Interviewer: The target is a four helix bundle protein from the Parcubacteria group.

Target sequence: MKILRFEDLNIWKESLVITKEIYDFTARPYFAKDFDLRSQLRRSVISISPNIVEGFEKRNNNEFVRFLRIAKGSAGEARNQLYIALTVGYITQADFDRADNKL

Starting minibinder: MIERLDRIEGFFQRVADLLEANAGREPSFEEILEAVDPPPPEDQSPEYKRELSEGIDLYLYIRRGLTPEEVERYRARQ

A model of the two together, with the target as the first chain:
């Protein structure tokens, strides 16, 4: 398969889907009112895609890795914040494990 | 969610591992992408397609500041 544009990247698509999922979860009643955790989680997850894009646009292995490490940091922050949301009861274990998230 | 994050983090690790394994022969940028970027298992499902479409709209609103009307024009050109 030819990958000519960042929109062709499956990983870019995955980063947008996870962003949508997190925005939906953080809009749930009790979660939406915890402005600090919601803001931190949303900020972390929306940073994944632009770093993938910037790394891709450099068309260079070293630059790609550099930006991917930034994206990985953002994904790790989002993962930690999801553990926090689970711990305080804003999401269920099923939500956390990623069943189909139809709200 | 965590499974999708696991796949995303796995992608980052696969890129790093591939470059380390090929230190004697640097793969091209295109070779890396073809090797590490498989579609998710559910990529043809209606639910995945809907979530992706909604994620693209969210991306356009947040990162580009587009109005709903501008989003519709953008999507119509695709």
């Amino acid at each position: 398969m030819k990958i000519l544009r960042f929109e062709d990247l499956n990983i870019w698509k995955e980063s947008l889907v996870i962003t949508k999922e997190i925005y939906d979860f953080t809009a749930r009643p009790y979660f939406a009112k915890d402005f600090d955790l919601r803001s931190q989680l949303r900020r972390s997850v929306i940073s994944i895609s632009p770093n993938i894009v910037e790394g891709f646009e450099k068309r260079n292995n070293n630059e790609f890795v550099r930006f991917l490490r930034i994206a990985k940091g953002s994904a790790g922050e989002a993962r930690n914040q999801l553990y926090i949301a689970l711990t305080v009861g804003y999401i269920t274990q099923a939500d956390f494990d990623r069943a189909d998230n139809k709200l | 969610m965590i499974e999708r994050l696991d796949r995303i983090e796995g992608f980052f690790q696969r890129v790093a591992d591939l470059l380390e394994a090929n230190a004697g022969r640097e793969p091209s940028f295109e070779e890396i992408l073809e090797a590490v970027d498989p579609p998710p298992p559910e990529d043809q499902s209606p639910e995945y397609k809907r979530e992706l479409s909604e994620g693209i709209d969210l991306y356009l609103y947040i990162r580009r500041g587009l109005t709903p009307e501008e989003v519709e024009r953008y999507r119509a050109r695709q």

Designer: Every structure and binding effect discussed here is predicted rather than measured.

Interviewer: The binder's loop residue Pro27 makes a backbone hydrogen bond to target Asn61. Is p.Pro27Val worth pursuing?

Designer: Not for binding, which is predicted to stay about the same. Valine keeps the bond, probably because a backbone contact asks little of the side chain. The starting design remains the baseline.

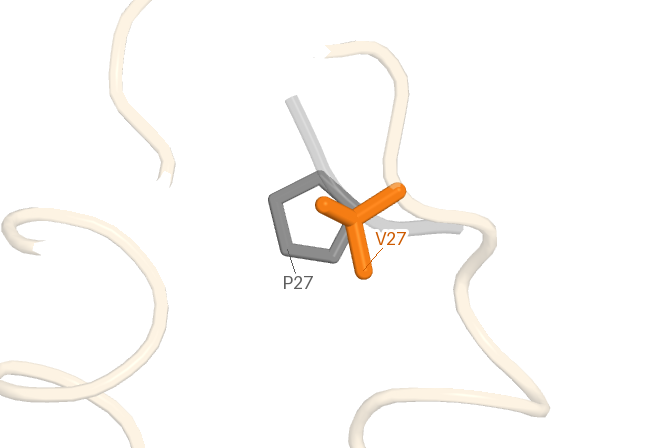
The p.Pro27Val site, with no target residue near enough to draw; close-ups show old side chains gray, new ones orange and target residues blue. These views use one predicted model apiece and draw its polar contacts as dashes; some don't hold up in repeat predictions, and the text doesn't count them.

Interviewer: Gly55, in the binder's third helix, grazes target Leu16 and Lys20. What happens with p.Gly55Ser?

Designer: Predicted binding goes down, and the model cannot place the mutant reliably. There may be too little room between the helices even for serine.

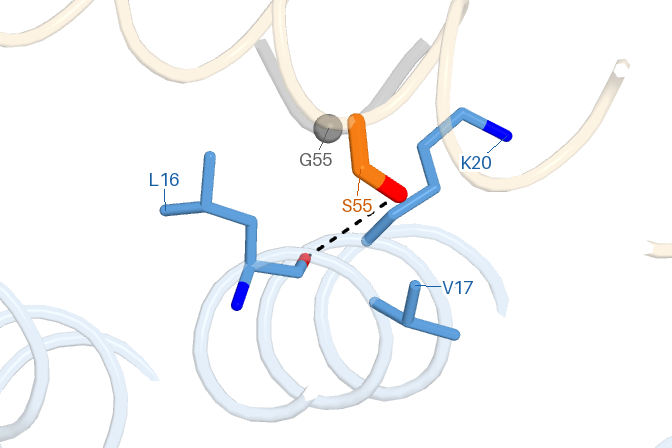
The p.Gly55Ser swap with target Leu16, Val17 and Lys20.

Interviewer: In the binder's first helix, Ile8 rests against target Ile11, Glu14 and Ile18, and Phe11 against target Ile11, Phe64 and Leu68. Summarise the effect of p.Ile8Glu + p.Phe11Pro.

Designer: Reduced predicted binding, with no dependable pose. Glutamate brings charge to a largely greasy patch and proline tends to break helices, so either could be responsible.

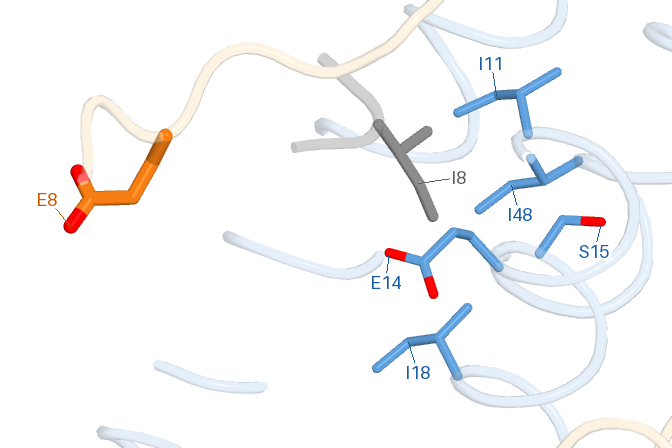
The p.Ile8Glu swap, overlaid on the earlier pose, with target Ile11, Glu14 and Ile18.

Interviewer: Binder Phe12 contacts target Leu68, Ala71 and Lys72, while the binder's loop residue Asp37 hydrogen-bonds to target Asn10 and Ile11. True or false: p.Phe12Gly + p.Asp37Ala would boost affinity.

Designer: False; predicted affinity falls, and the pose is uncertain. Losing either the aromatic ring or the hydrogen-bonding carboxylate could account for that.

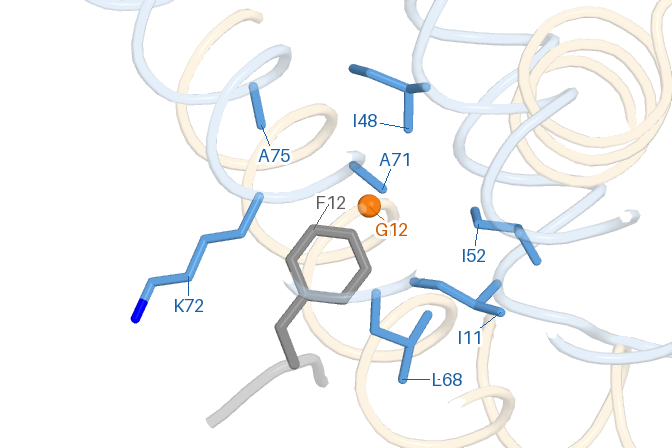
The p.Phe12Gly swap, overlaid on the earlier pose, with target Leu68, Ala71 and Lys72.

Interviewer: Leu52, in the binder's third helix, lies against target Lys13 and Val17. Is p.Leu52Arg stronger or weaker than the baseline?

Designer: Weaker in the prediction, which finds no convincing pose. Arginine probably covers the valine poorly and brings positive charge close to the lysine.

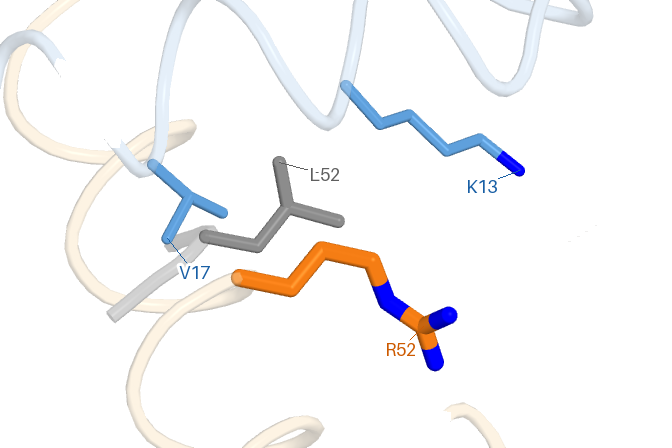
The p.Leu52Arg swap with target Lys13 and Val17.

Interviewer: Leu33, in the binder's second helix, nestles among target Ile3, Leu9, Phe56 and Phe64. Would p.Leu33Ile leave binding unaffected?

Designer: No, it is expected to drop. Isoleucine keeps the same partners, but the following loop rearranges its contacts, and binder Asp37 loses its backbone bond to target Asn10. Branching nearer the backbone may disturb the local fit.

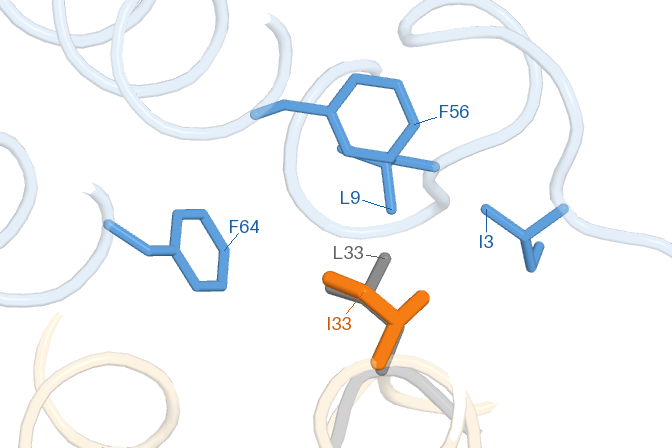
The p.Leu33Ile swap with target Ile3, Leu9, Phe56 and Phe64.

Interviewer: Binder Phe12 again, by target Leu68, Ala71 and Lys72, now together with Leu19, which meets target Asn61 and Val65. Is p.Phe12Ile + p.Leu19Phe worth pursuing?

Designer: No, it is predicted to bind worse, without a trustworthy pose. Both swaps stay hydrophobic, which suggests shape matters too, though I cannot separate their effects.

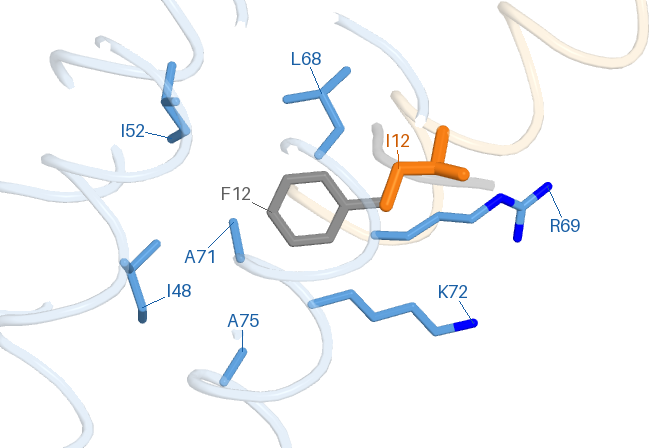
The p.Phe12Ile swap with target Leu68, Ala71 and Lys72.

Interviewer: Ala16, in the binder's first helix, has no stable partner on the target. What happens with p.Ala16Asp?

Designer: Predicted binding goes up. Aspartate forms salt bridges with target Arg69 and Lys72, so the gain probably comes from meeting positive charges that alanine could not use. This mutant becomes the baseline.

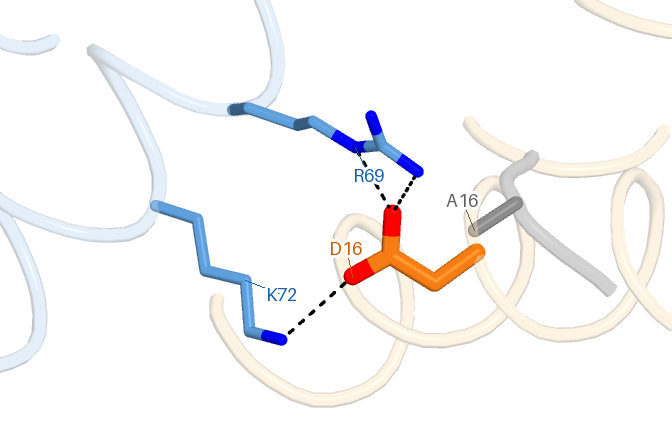
The p.Ala16Asp swap with target Arg69 and Lys72.

Interviewer: Binder Leu5 contacts target Ile18, Ala75, Ala78 and Arg79. Binder Glu51 touches target Val17 and sits near the like charge of Glu21. Summarise p.Leu5Glu + p.Glu51Lys.

Designer: Reduced binding in the model, and a shifted pose. Lys51 gains a salt bridge to target Glu21 but leaves Val17, while Glu5 has no lasting contact. The lost hydrophobic packing may outweigh the new charge pair.

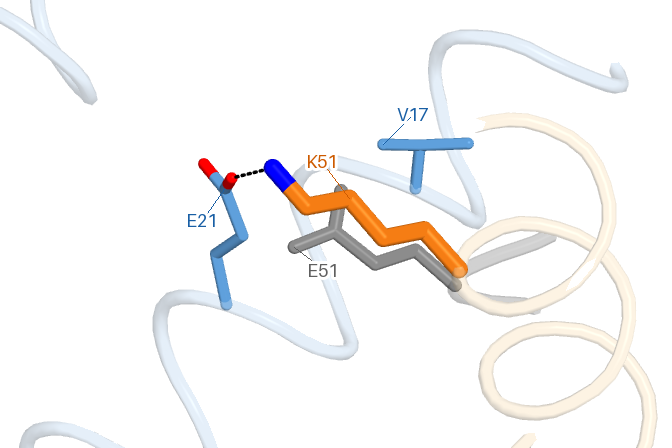
The p.Glu51Lys swap with target Val17 and Glu21.

Interviewer: Binder Arg4 forms salt bridges with target Glu14 and Glu21 and leans on Val17 and Ile18. True or false: p.Arg4Asn would boost affinity.

Designer: False; predicted affinity stays about level, so the baseline stands. Asparagine makes only a hydrogen bond to target Glu21. Perhaps those salt bridges add little net benefit, since water competes for charged groups.

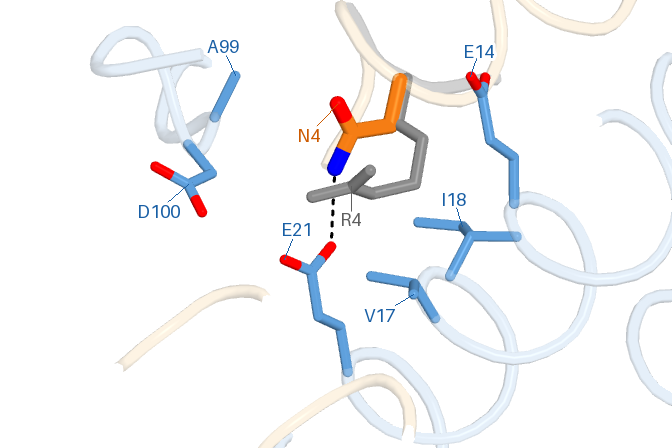
The p.Arg4Asn swap with target Glu14, Val17, Ile18 and Glu21.

Interviewer: Tyr48, in the binder's third helix, hydrogen-bonds to target Glu14 and contacts Val17. Is p.Tyr48Val stronger or weaker?

Designer: Weaker, by prediction. Valine holds neither contact, presumably because it lacks both the reach and the hydroxyl.

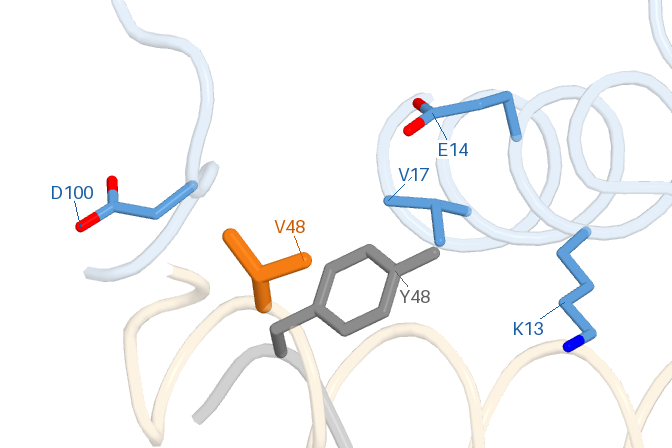
The p.Tyr48Val swap with target Glu14 and Val17.

Interviewer: Binder Asp16 pairs with target Arg69 and Lys72. Would p.Asp16Glu leave binding unaffected?

Designer: No, predicted binding drops sharply, and no reliable pose emerges. The charge is identical, so the extra length or flexibility may be the trouble.

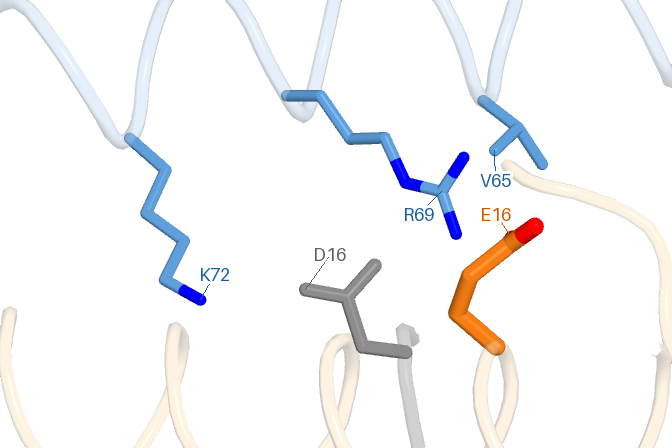
The p.Asp16Glu swap, overlaid on the earlier pose, with target Val65, Arg69 and Lys72.

Interviewer: Binder Glu9 touches target Ala75 and forms a salt bridge with Arg79, while the binder's loop residue Asp43 has no regular partner. Is p.Glu9Tyr + p.Asp43Leu worth pursuing?

Designer: Yes, it is predicted to bind better. Tyr9 lies across target Lys72, Ala75, Gly76 and Arg79, where the small residues plausibly leave room for a ring. Leu43 only brushes target Asn10 and Lys13. Neither swap appears alone, so they share the credit, and both enter the baseline.

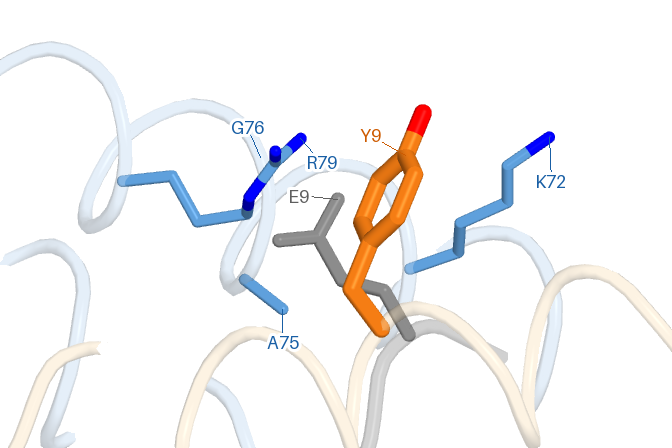
The p.Glu9Tyr swap with target Lys72, Ala75, Gly76 and Arg79.

Interviewer: Binder Leu5 still sits against target Ile18, Ala75, Ala78 and Arg79. What happens with p.Leu5Val?

Designer: Predicted binding falls steeply. Valine keeps target Ile18 and Arg79 and touches Leu82, but loses both alanines. As the glutamate mutant also hinted, this pocket seems to need leucine's nonpolar reach.

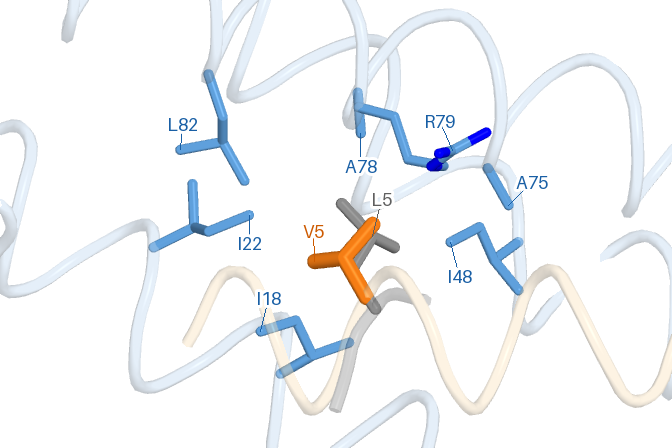
The p.Leu5Val swap with target Ile18, Ala75, Ala78, Arg79 and Leu82.

Interviewer: Tyr59, in the binder's third helix, rests on target Leu16. Summarise p.Tyr59Asn.

Designer: Enhanced predicted binding, making this the new baseline. Asparagine still touches target Leu16, so the ring appears dispensable, but the contacts do not really explain the gain.

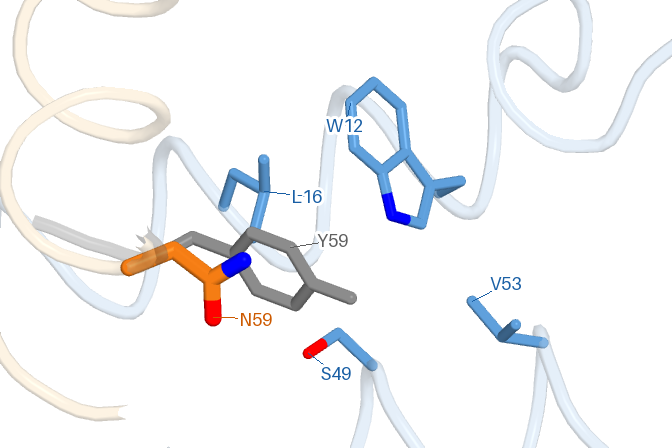
The p.Tyr59Asn swap with target Trp12 and Leu16.

Interviewer: Binder Glu51 remains against target Val17, near the negative Glu21. True or false: p.Glu51Ala would boost affinity.

Designer: False; predicted affinity drops a long way. Alanine makes no consistent contact, and the binder shifts. The lysine mutant also lost target Val17 and shifted, so that packing may matter more than relieving the repulsion.

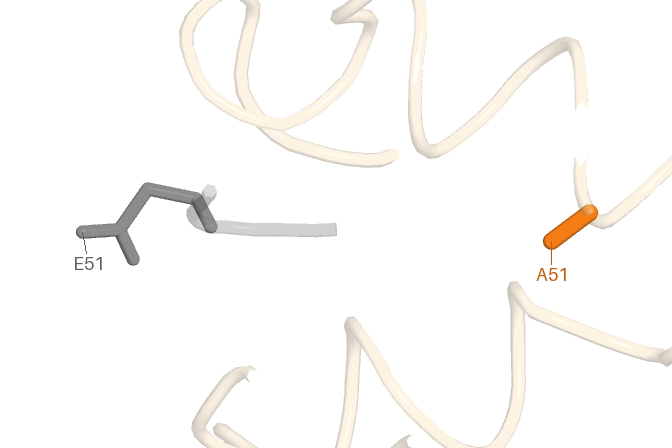
The p.Glu51Ala site, with the old binder overlaid on the new pose and no target residue near enough to draw.

Interviewer: Binder Asp16 bridges target Arg69 and Lys72, and the binder's loop residue Pro39 skims target Asn10. Is p.Asp16Glu + p.Pro39Thr stronger or weaker?

Designer: Much weaker in the model. Glu16 keeps both salt bridges and Thr39 still skims target Asn10, so their contacts explain little, although binder Asp37 loses its backbone bond to that asparagine. Glutamate is suspect, having fared badly alone on an earlier baseline.

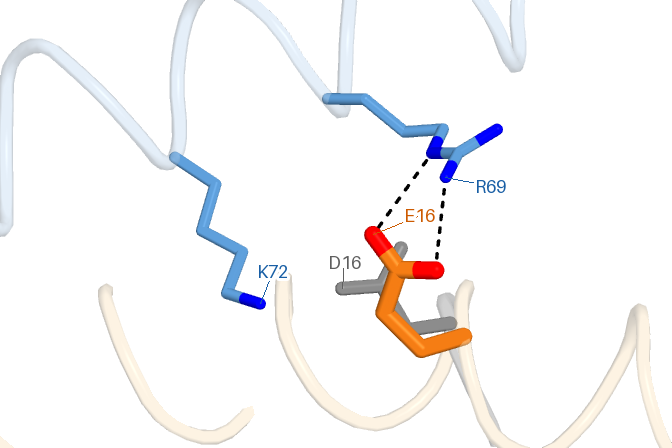
The p.Asp16Glu swap with target Arg69 and Lys72.

Interviewer: Pro40, in the same binder loop, sits against target Asn10 and Glu14. Would p.Pro40Lys leave binding unaffected?

Designer: No, a large drop is predicted. Lysine finds no steady partner, not even target Glu14, and binder Asp37 again loses its backbone bond. Proline's rigidity may hold this loop in position.

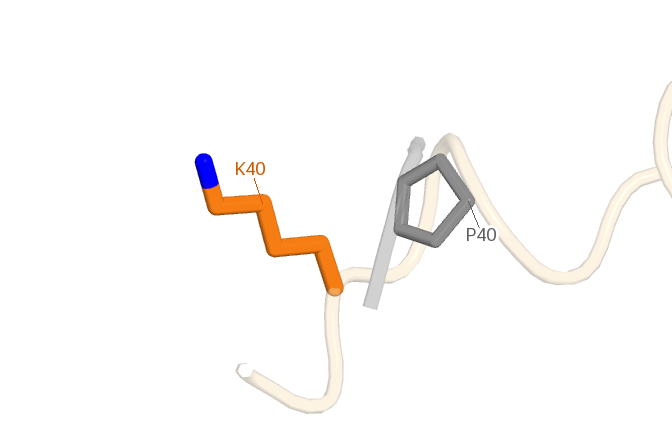
The p.Pro40Lys site, with the old binder overlaid on the new pose and no target residue near enough to draw.

Interviewer: Leu58, in the binder's third helix, contacts target Thr19, Lys20 and Tyr23. Is p.Leu58Lys worth pursuing?

Designer: No, it is predicted to bind far worse. Lysine keeps none of those contacts, probably because it trades a compact nonpolar group for a positive charge beside target Lys20.

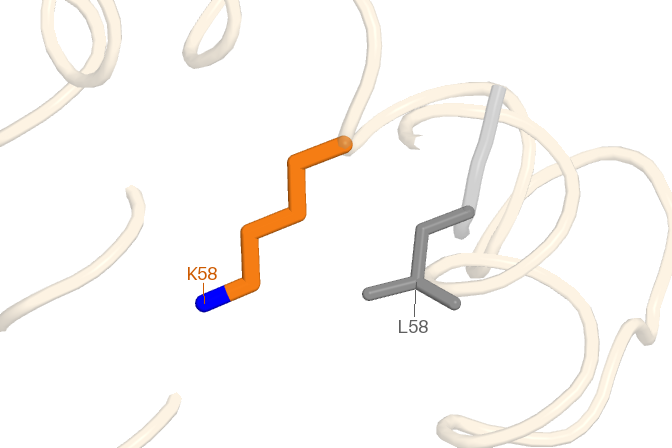
The p.Leu58Lys site, with the old binder overlaid on the new pose and no target residue near enough to draw.

Interviewer: Which design comes out best?

Designer: The one carrying p.Glu9Tyr + p.Ala16Asp + p.Asp43Leu + p.Tyr59Asn. It is predicted to bind far better than the start, with a confidently modelled interface.

Final sequence: MIERLDRIYGFFQRVDDLLEANAGREPSFEEILEAVDPPPPELQSPEYKRELSEGIDLNLYIRRGLTPEEVERYRARQ

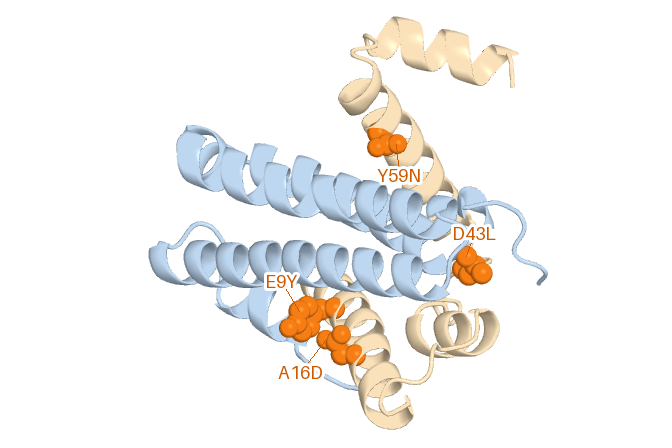
The final complex, target pale blue and binder pale orange, with side chains that differ from the start as orange spheres.

Interviewer: What does this target want from a binder?

Designer: The predictions favor well-fitted hydrophobic side chains along the binder's helices: Leu5 between target Ile18 and Ala75, Leu33 by target Ile3, Leu52 on target Val17, and Leu58 against target Tyr23. Binder Ile8, Phe11, Phe12 and Leu19 also look worth keeping, though their evidence comes only from paired swaps.

They favor a short acid at binder position 16, facing target Arg69 and Lys72, and Tyr9 over target Ala75 and Gly76, supported only together with Leu43. In the binder's third helix, they prefer Tyr48 and Glu51 reaching target Val17, glycine at 55 and asparagine over tyrosine at 59. Binder Asp37 and Pro40 appear to secure the loop beside target Asn10, while positions 4 and 27 tolerate the swaps tried.

They disfavor charging the hydrophobic positions, shortening side chains that reach the target, and assuming a similar residue will do: valine at 5, glutamate at 16 and isoleucine at 33 all lower predicted binding.